Scientist: The site on this bacterial DUF362 domain-containing protein mixes hydrophobic side chains, strand backbone and scattered charges. How does a 70-residue minibinder cover the greasy surface without stranding polar groups away from water?

The target sequence is MAQGDPSMPKKCTALIALPALKAHWLTGIGTVFKTYIMYSGNPSSYNEENSAKLGEIWNLPFVKGKTKLVLVDALYTLCDKGPQPDPRYKWAYNGLIAGTDPVAVETVSLQILNEKRKAMRGEPWPLSPPPLCVEAADKMYKLGTSQMKEIKIEHFGWKQDLLL

The starting binder is MAKVIEVRDDIVILKLDEDDDDDPELEISLPDRDIIRVRIVGNNEVELIVDFKDEDDPLKVKMRDDDDDD

Here is the predicted structure of the unmutated complex.
């Protein structure tokens, strides 16, 4: 396991998170909350407990409050396995997802993955492992909302196959 | 052609039409009034142009889909 490097965010006043939309074999969803794992100083410790603690990194003193934008690259997207590409589970979603609430962005990303997985199987196909980091980021780390009813989504461009 | 999108409390989804020949550009306005321009270049790369209102020259950043997979 590579050691983390917290020195870079300590030197910055602003962060922009640029994750790719993907499933992940350790975290279920490997999009928003995986983005800062190398800032922790000890990234391997955040793989424990089904990666439920990933949100803690976003509250580290040298990280907290610095994220100006979360911009998810959902152009060619991975709905299972991951993080390495797997042609069986990649598809062209052709989208970008932007927001300032990292939990809301990850929740929307998760909904898109779940709808794609459901479409592929004809029935709900939950991520494995379950993406416990999302609810924990809301309830434990207070980083934003994981409640779809609280999330307002504006759609631009092509309006088909939104998977929401 | 650039689209101007204000990203404040709402989540924004932009879906690209794969038949559109134009390289799409987004202009994202943040709560502190910084502007981020986003351009998609071939091979699933996103080029960011970050334009702070107090600065003359925008910063260009290319996004790589190059995660660690620990």
């Amino acid at each position: 396991m590579a050691q983390g490097d917290p020195s870079m965010p300590k030197k910055c006043t602003a962060l922009i998170a640029l994750p790719a939309l993907k499933a992940h074999w350790l975290t279920g969803i490997g999009t928003v909350f995986k983005t800062y794992i190398m800032y922790s100083g000890n990234p391997s410790s955040y793989n424990e407990e089904n990666s439920a603690k990933l949100g803690e990194i976003w509250n580290l003193p040298f990280v907290k409050g610095k994220t100006k934008l979360v911009l998810v690259d959902a152009l060619y997207t991975l709905c299972d396995k991951g993080p390495q590409p797997d042609p069986r589970y990649k598809w062209a979603y052709n989208g970008l997802i932007a927001g300032t609430d990292p939990v809301a962005v990850e929740t929307v990303s998760l909904q898109i993955l779940n709808e794609k997985r459901k479409a592929m199987r004809g029935e709900p196909w939950p991520l494995s492992p379950p993406p416990l980091c999302v609810e924990a980021a809301d309830k434990m780390y207070k980083l934003g909302t994981s409640q779809m009813k609280e999330i307002k989504i504006e759609h631009f461009g092509w309006k088909q196959d939104l998977l929401l | 052609m650039a689209k101007v999108i204000e990203v404040r409390d709402d989540i924004v989804i932009l879906k690209l039409d794969e038949d559109d020949d134009d390289d799409p550009e987004l202009e994202i306005s943040l709560p502190d009034r910084d502007i981020i321009r986003v351009r998609i270049v071939g091979n699933n790369e996103v080029e960011l142009i970050v334009d702070f209102k107090d600065e003359d020259d925008p910063l260009k950043v290319k996004m790589r889909d190059d995660d660690d997979d620990d």

Colleague: Every structure and outcome here is computed, so calling something a binder reflects a prediction and no measurement. In the starting model, binder residues 11 to 16 run between target segments 94 to 98 and 152 to 158, making backbone hydrogen bonds on both sides. Further binder strands cover the target's I16, L18, L69 and L71.

Scientist: What happens when the binder carries I11→F/I13→L/L48→N?

Colleague: The mutant is a poorer predicted binder. In the parent sequence, I11 rests against the target's A104, V105 and V108, I13 against its I97 and I153, and L48 against its L18. The mutant has no reliable placement, so crowding by phenylalanine, leucine's different branching and a buried polar amide are all just possibilities.

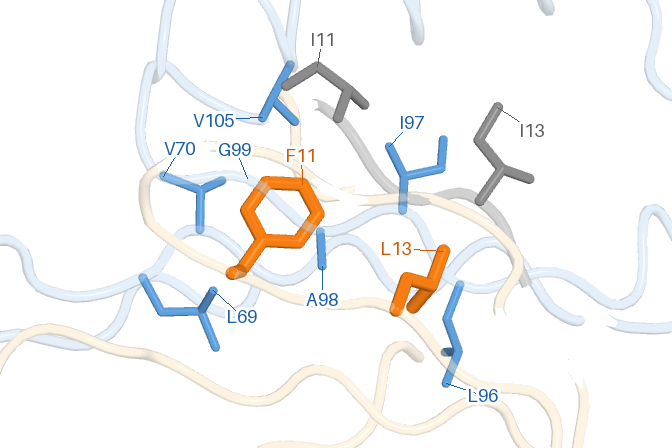
Binder I11→F/I13→L overlaid on the parent pose near target I97 and V105, with old side chains gray, new ones orange and target residues blue. Only one of the repeated predictions is pictured each time, with dashes for its possible hydrogen bonds; the text follows the consensus of the predictions, so the two can differ.

Scientist: And I13→Y/D17→E/I40→V?

Colleague: Predicted affinity decreases, and the model cannot settle on a complex. Tyrosine may be too large for I13's place among the target's I97, I153 and L164. But D17 also touches target W158, and valine could fall short of target L75, which I40 reaches.

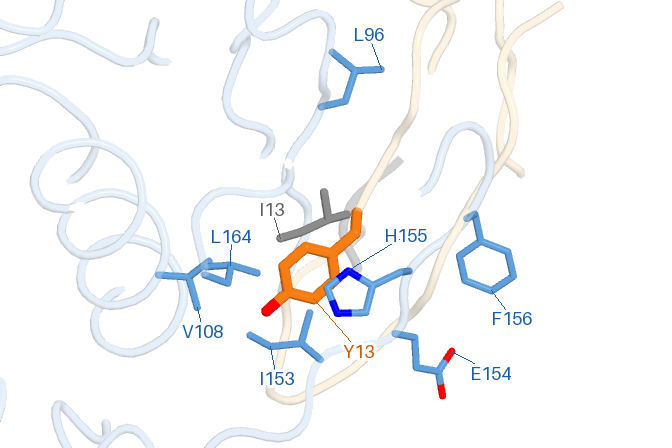
Binder I13→Y overlaid on the parent pose near target I153, F156 and L164.

Scientist: How does R8→E/I11→V compare?

Colleague: It is predicted to be neutral. Binder position 8 bonds to target T100 through its backbone, which survives the charge reversal. Valine keeps isoleucine's contacts with the target's A104, V105, V108 and I151, suggesting that a slightly smaller branched residue suffices.

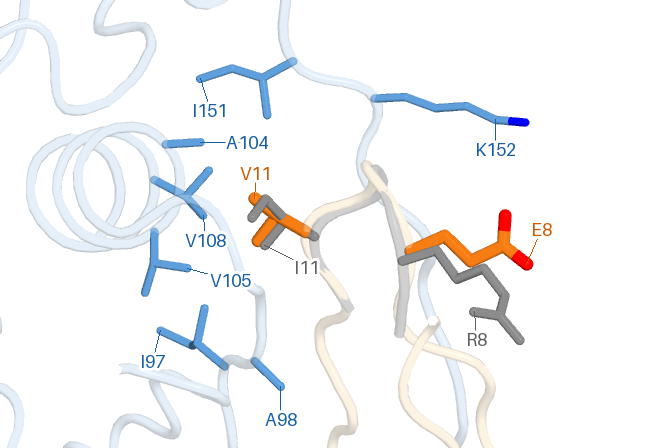
Binder R8→E/I11→V near target A104, V105, V108 and I151.

Scientist: What about V12→M/I40→M/L48→H?

Colleague: This mutant underperforms in silico, with no dependable pose. The binder's V12 pairs with target A98 and touches F156, while I40 and L48 meet target leucines. Flexible methionines and a polar histidine may fit less snugly, though their effects cannot be separated.

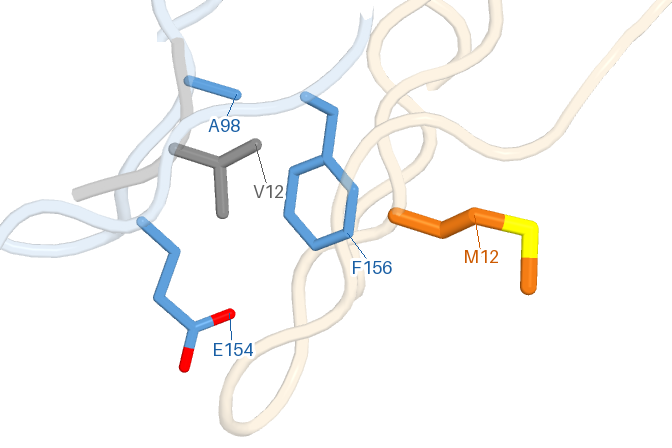
Binder V12→M overlaid on the parent pose near target A98, E154 and F156.

Scientist: Take I13→L/L30→K/D67→S.

Colleague: That is predicted to be deleterious, and its placement is uncertain. Besides reshaping binder position 13, it puts a positive charge where L30 lies against the target's K68 and L69, and removes the acid that pairs with target K22. Any of these could contribute.

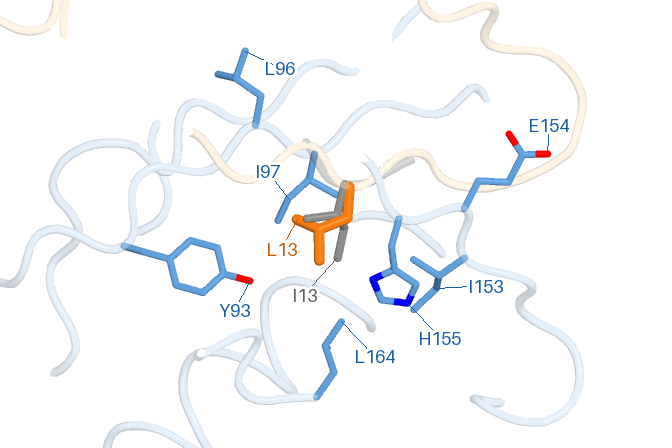
Binder I13→L near target I97, I153 and L164.

Scientist: What does D10→E/V38→D do?

Colleague: Predicted affinity falls, leaving no trustworthy structure. The binder's D10 already lies near the like charge of target E154, and glutamate keeps that problem. V38 covers target L71, where burying a carboxylate would probably be costly.

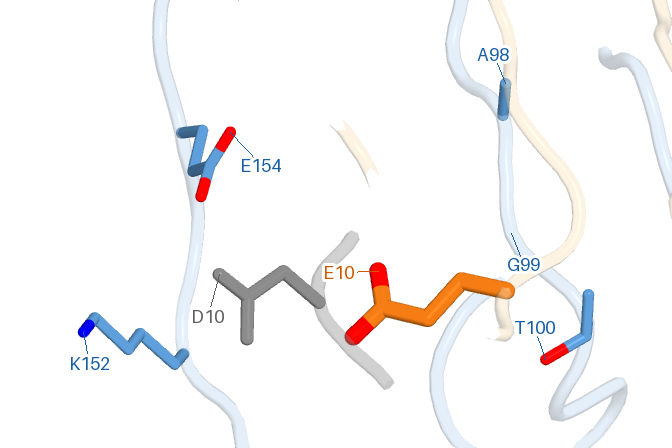
Binder D10→E overlaid on the parent pose near target K152 and E154.

Scientist: And D10→N/I11→V/I40→V?

Colleague: It is a poorer predicted binder, without a convincing pose. Valine at 11 is tolerated in an earlier mutant, so suspicion falls on the other mutations. Asparagine removes the charge beside target E154 but also any attraction to target K152, while valine at 40 may lose target L75.

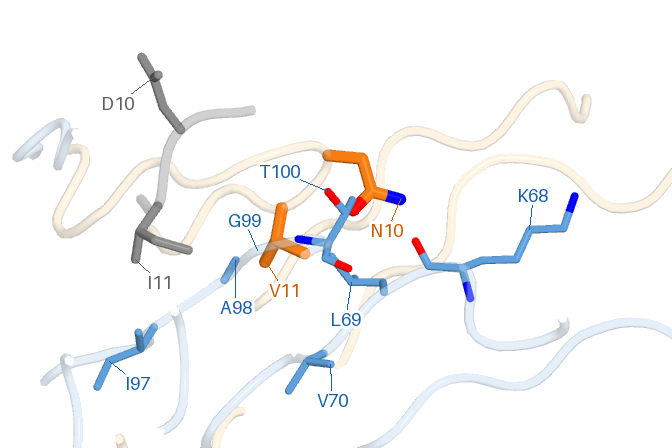
Binder D10→N/I11→V overlaid on the parent pose near target A98, G99 and T100.

Scientist: What comes of P31→H/D32→V?

Colleague: The pair is predicted to be deleterious, and no clear docking emerges. The binder's D32 forms a salt bridge with target K68, which valine cannot do. P31 has no consistent target contact, but its rigid ring may shape the loop.

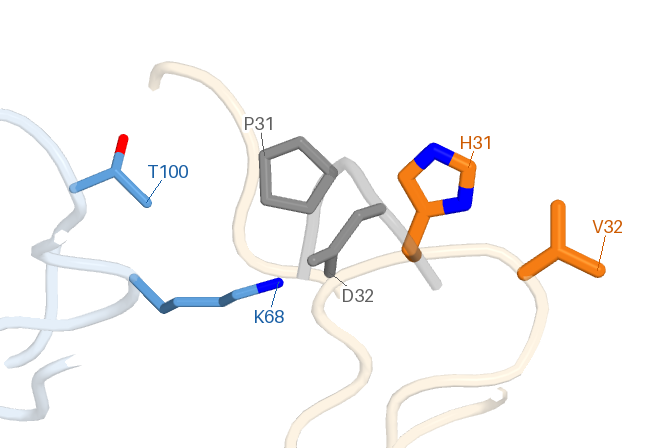
Binder P31→H/D32→V overlaid on the parent pose near target K68 and T100.

Scientist: How about I11→M/D17→E/V46→L?

Colleague: Predicted affinity is essentially unchanged. Methionine still meets the target's A104, V105 and V108, trading I151 for I153. Glutamate stays on target W158, and leucine adds target L96 to its contact with D73, while binder I13 loses target L164. Tolerance of D17→E suggests that the earlier mutant containing it suffers from I13→Y or I40→V.

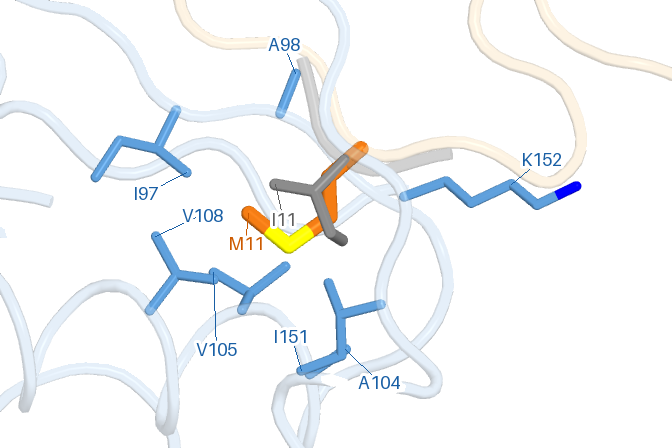
Binder I11→M near target A104, V105 and V108.

Scientist: What is the outcome for K15→Y/I40→L?

Colleague: It underperforms in silico and cannot be placed with confidence. The binder's K15 lies along the target's Y93, W158 and L162 and hydrogen-bonds to the backbone of Y93 and D161. A rigid ring might not fit there, but position 40 changes too, as in several other poorer mutants.

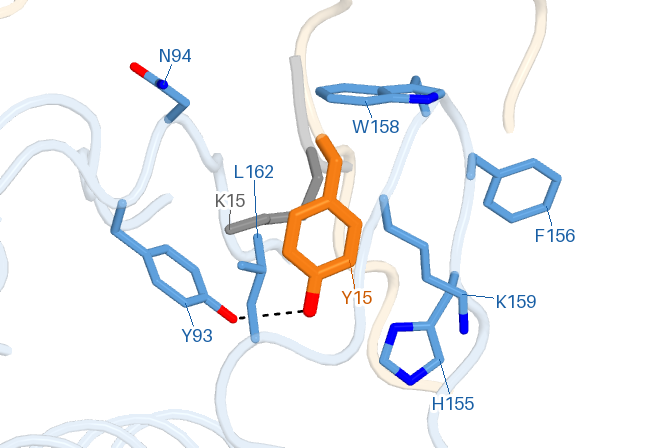
Binder K15→Y near target Y93, W158 and L162.

Scientist: And L14→M/E18→A/D34→S?

Colleague: These mutations are predicted to be neutral together. Methionine retains the backbone bond to target L96 and the contact with F156, and also reaches G157. Alanine gives up a hydrogen bond to target N94, and serine a salt bridge to target K68. Both appear dispensable here, perhaps because water competes for such groups.

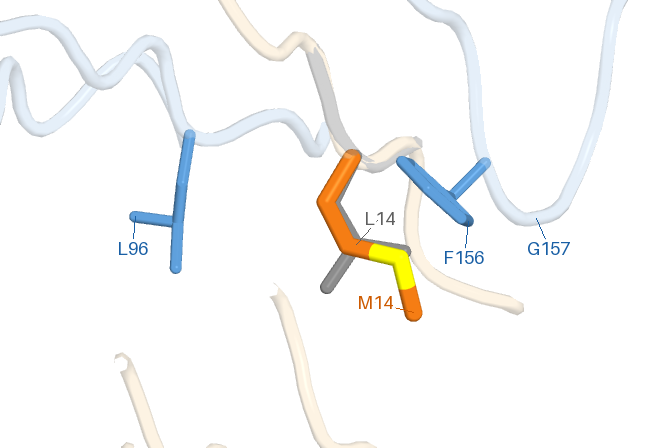
Binder L14→M near target L96, F156 and G157.

Scientist: What about K15→I/D70→N?

Colleague: It performs about as well as the parent sequence in silico. Isoleucine loses lysine's side-chain hydrogen bonds but keeps the backbone pairing and the packing against the target's Y93, W158 and L162, so the amine seems optional. The terminal asparagine touches target M1 and bonds through its backbone to target K34 and N47, with no net gain.

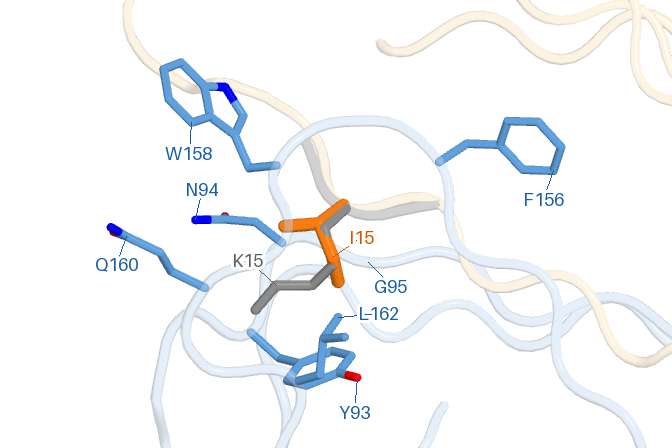
Binder K15→I near target Y93, W158 and L162.

Scientist: How does P58→V/K60→V fare?

Colleague: Predicted affinity increases, and this mutant becomes the parent sequence. Neither original residue holds a consistent target contact. Now binder V58 pairs backbone to backbone with the target's T13 and A14, and V60 with its A14 and I16, while V60's side chain nestles against the target's M8, C12 and L15. Neighboring binder residues D57 and L59 also gain contacts. Proline lacks a backbone NH and valine favors strands, so the pair plausibly lets this segment zip onto the target.

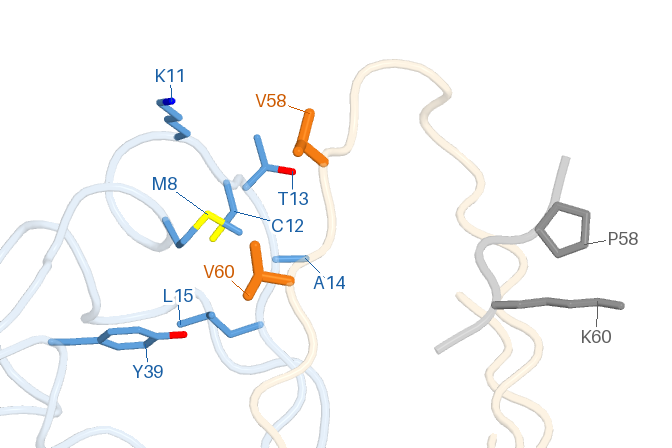
Binder P58→V/K60→V near target C12, T13, A14 and L15, with the old binder overlaid on the new pose.

Scientist: On that background, what does I11→V/K15→L do?

Colleague: It is predicted to be neutral and is not retained. Valine keeps its contacts with the target's A104, V105 and V108, and leucine packs on the target's Y93, W158 and L162 without lysine's side-chain bonds. Both positions again seem to accept several aliphatic shapes.

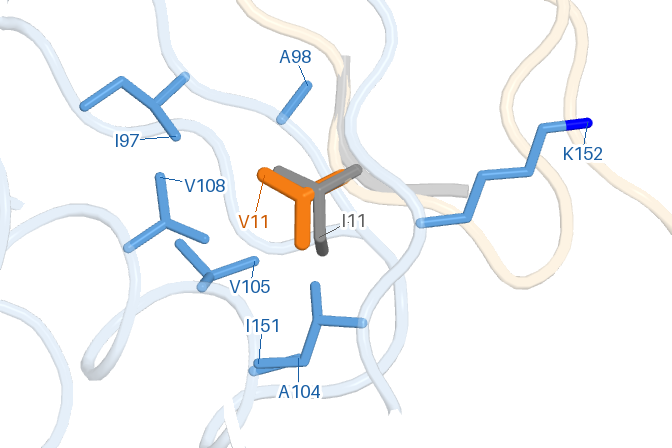
Binder I11→V near target A104, V105, V108 and I151.

Scientist: And L14→S/K62→E?

Colleague: This mutant is a far better predicted binder and becomes the parent sequence. Binder position 62 keeps its backbone bonds to the target's I16 and L18 and its packing on T35, Y36 and Y39, and glutamate adds a hydrogen bond to Y39. Serine abandons leucine's contacts with target L96 and F156, and the pose shifts. Binder A2 now pairs with target W158, binder K3 engages target Y93, and binder D10 leaves the repulsion of target E154. Loosening the second strand may let the first take its place, but neither mutation appears alone.

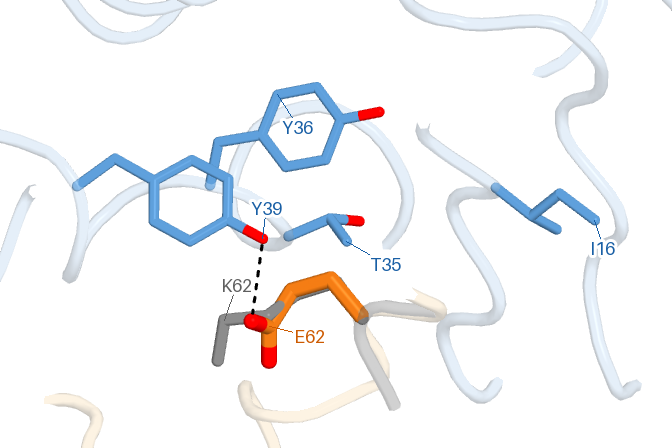
Binder K62→E near target I16, T35, Y36 and Y39.

Scientist: What about D57→K/L59→Y?

Colleague: Predicted affinity holds steady. Lysine replaces aspartate's hydrogen bond to target T13 with backbone pairing, as binder V58 loses its own pairing there. Tyrosine meets the target's M8, C12 and L15, much as V60 does in the parent sequence, and bonds to target Y39. The strand seems to slide, exchanging one set of contacts for a comparable one.

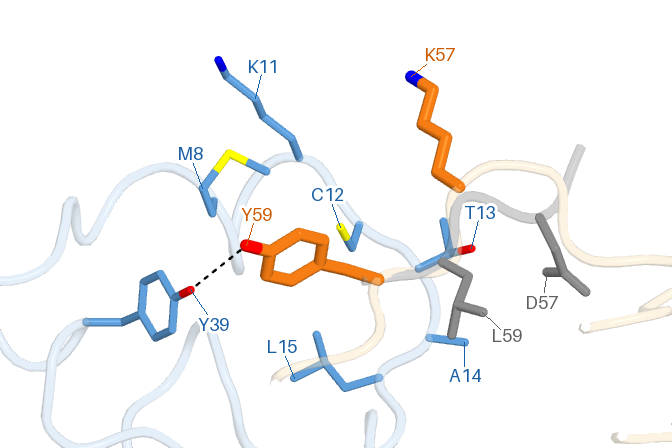
Binder D57→K/L59→Y near target C12, T13, L15 and Y39.

Scientist: And S14→I/I49→K/L59→Y?

Colleague: That is predicted to be neutral, although the pose shifts. Isoleucine restores binder position 14's contacts with target L96 and F156, while binder A2 and K3 let go of target W158 and Y93. Tyrosine again covers the target's M8, C12 and L15, and position 49 stays off the interface. Apparently the arrangement with serine at 14 is not the only favorable one.

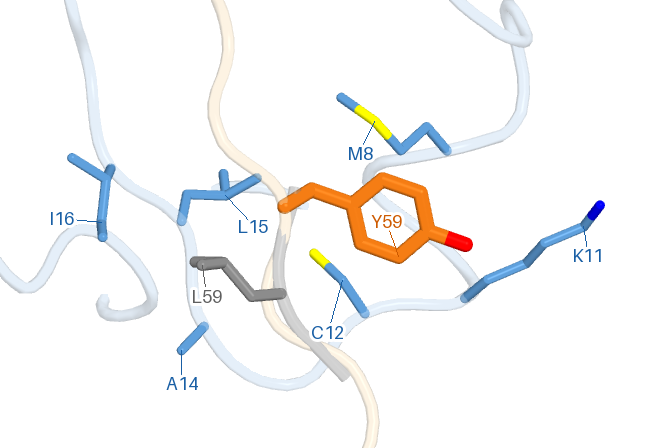
Binder L59→Y near target M8, C12, L15 and I16.

Scientist: How does K15→L/V46→I/M63→S turn out?

Colleague: It outperforms the parent sequence in silico and is carried forward. In this pose binder K15 has no stable contact, whereas leucine reaches target F156. Isoleucine at 46 keeps the target's L18 and D73 and adds L75 and L96. Serine only grazes target L18, which methionine covers. The added hydrophobic packing plausibly outweighs that loss, though the credit is shared.

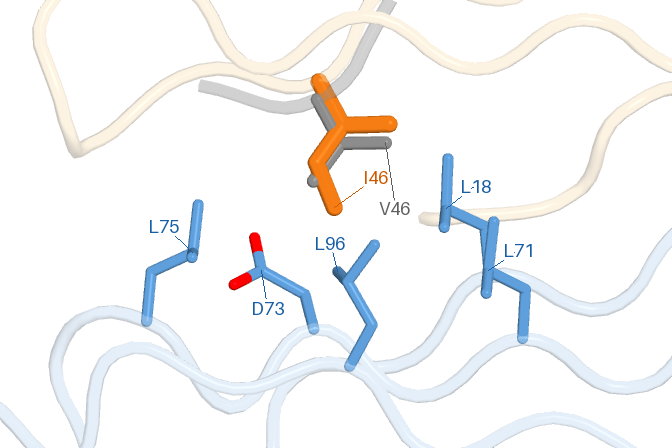
Binder V46→I near target L18, D73, L75 and L96.

Scientist: Which design is best overall?

Colleague: That last mutant, a far better predicted binder than the start, with a confidently modelled interface. It carries L14→S/K15→L/V46→I/P58→V/K60→V/K62→E/M63→S.

Its sequence is MAKVIEVRDDIVISLLDEDDDDDPELEISLPDRDIIRVRIVGNNEIELIVDFKDEDDVLVVESRDDDDDD

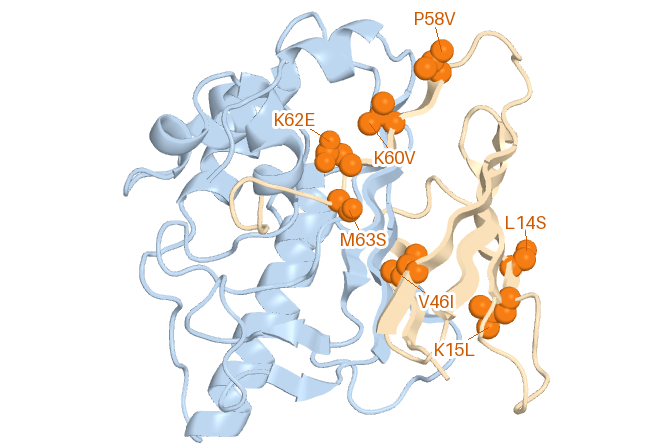
The final complex, with the target pale blue, the binder pale orange and side chains that differ from the start shown as orange spheres.

Scientist: So what does this target want from a binder?

Colleague: The predictions favor strand pairing in two places, backed by aliphatic packing. Binder residues 2 to 8 run between target segments 94 to 98 and 152 to 158, with I5 on the target's I97 and V7 on its A104, V105 and V108. Binder residues 58 to 62 pair with target residues 13 to 18, favoring valines at 58 and 60 and a glutamate at 62 that reaches target Y39.

Elsewhere, they favor medium-sized hydrophobic residues at binder positions 13 and 15 for target F156, at 30 and 36 for target L69, at 38 for target L71, and at 40 and 46 for target L75 and L96. Charges suit the margins, with binder D32 beside target K68 and binder R8 beside target D101.

The predictions argue against proline in a pairing strand, polar or charged replacements at binder positions 30, 38 and 48, and aromatic rings at 11, 13 and 15 in the starting pose. Changes to binder I13 or I40 also appear only in poorer predicted binders. Each warning comes from combined mutations, so none is established for a single position.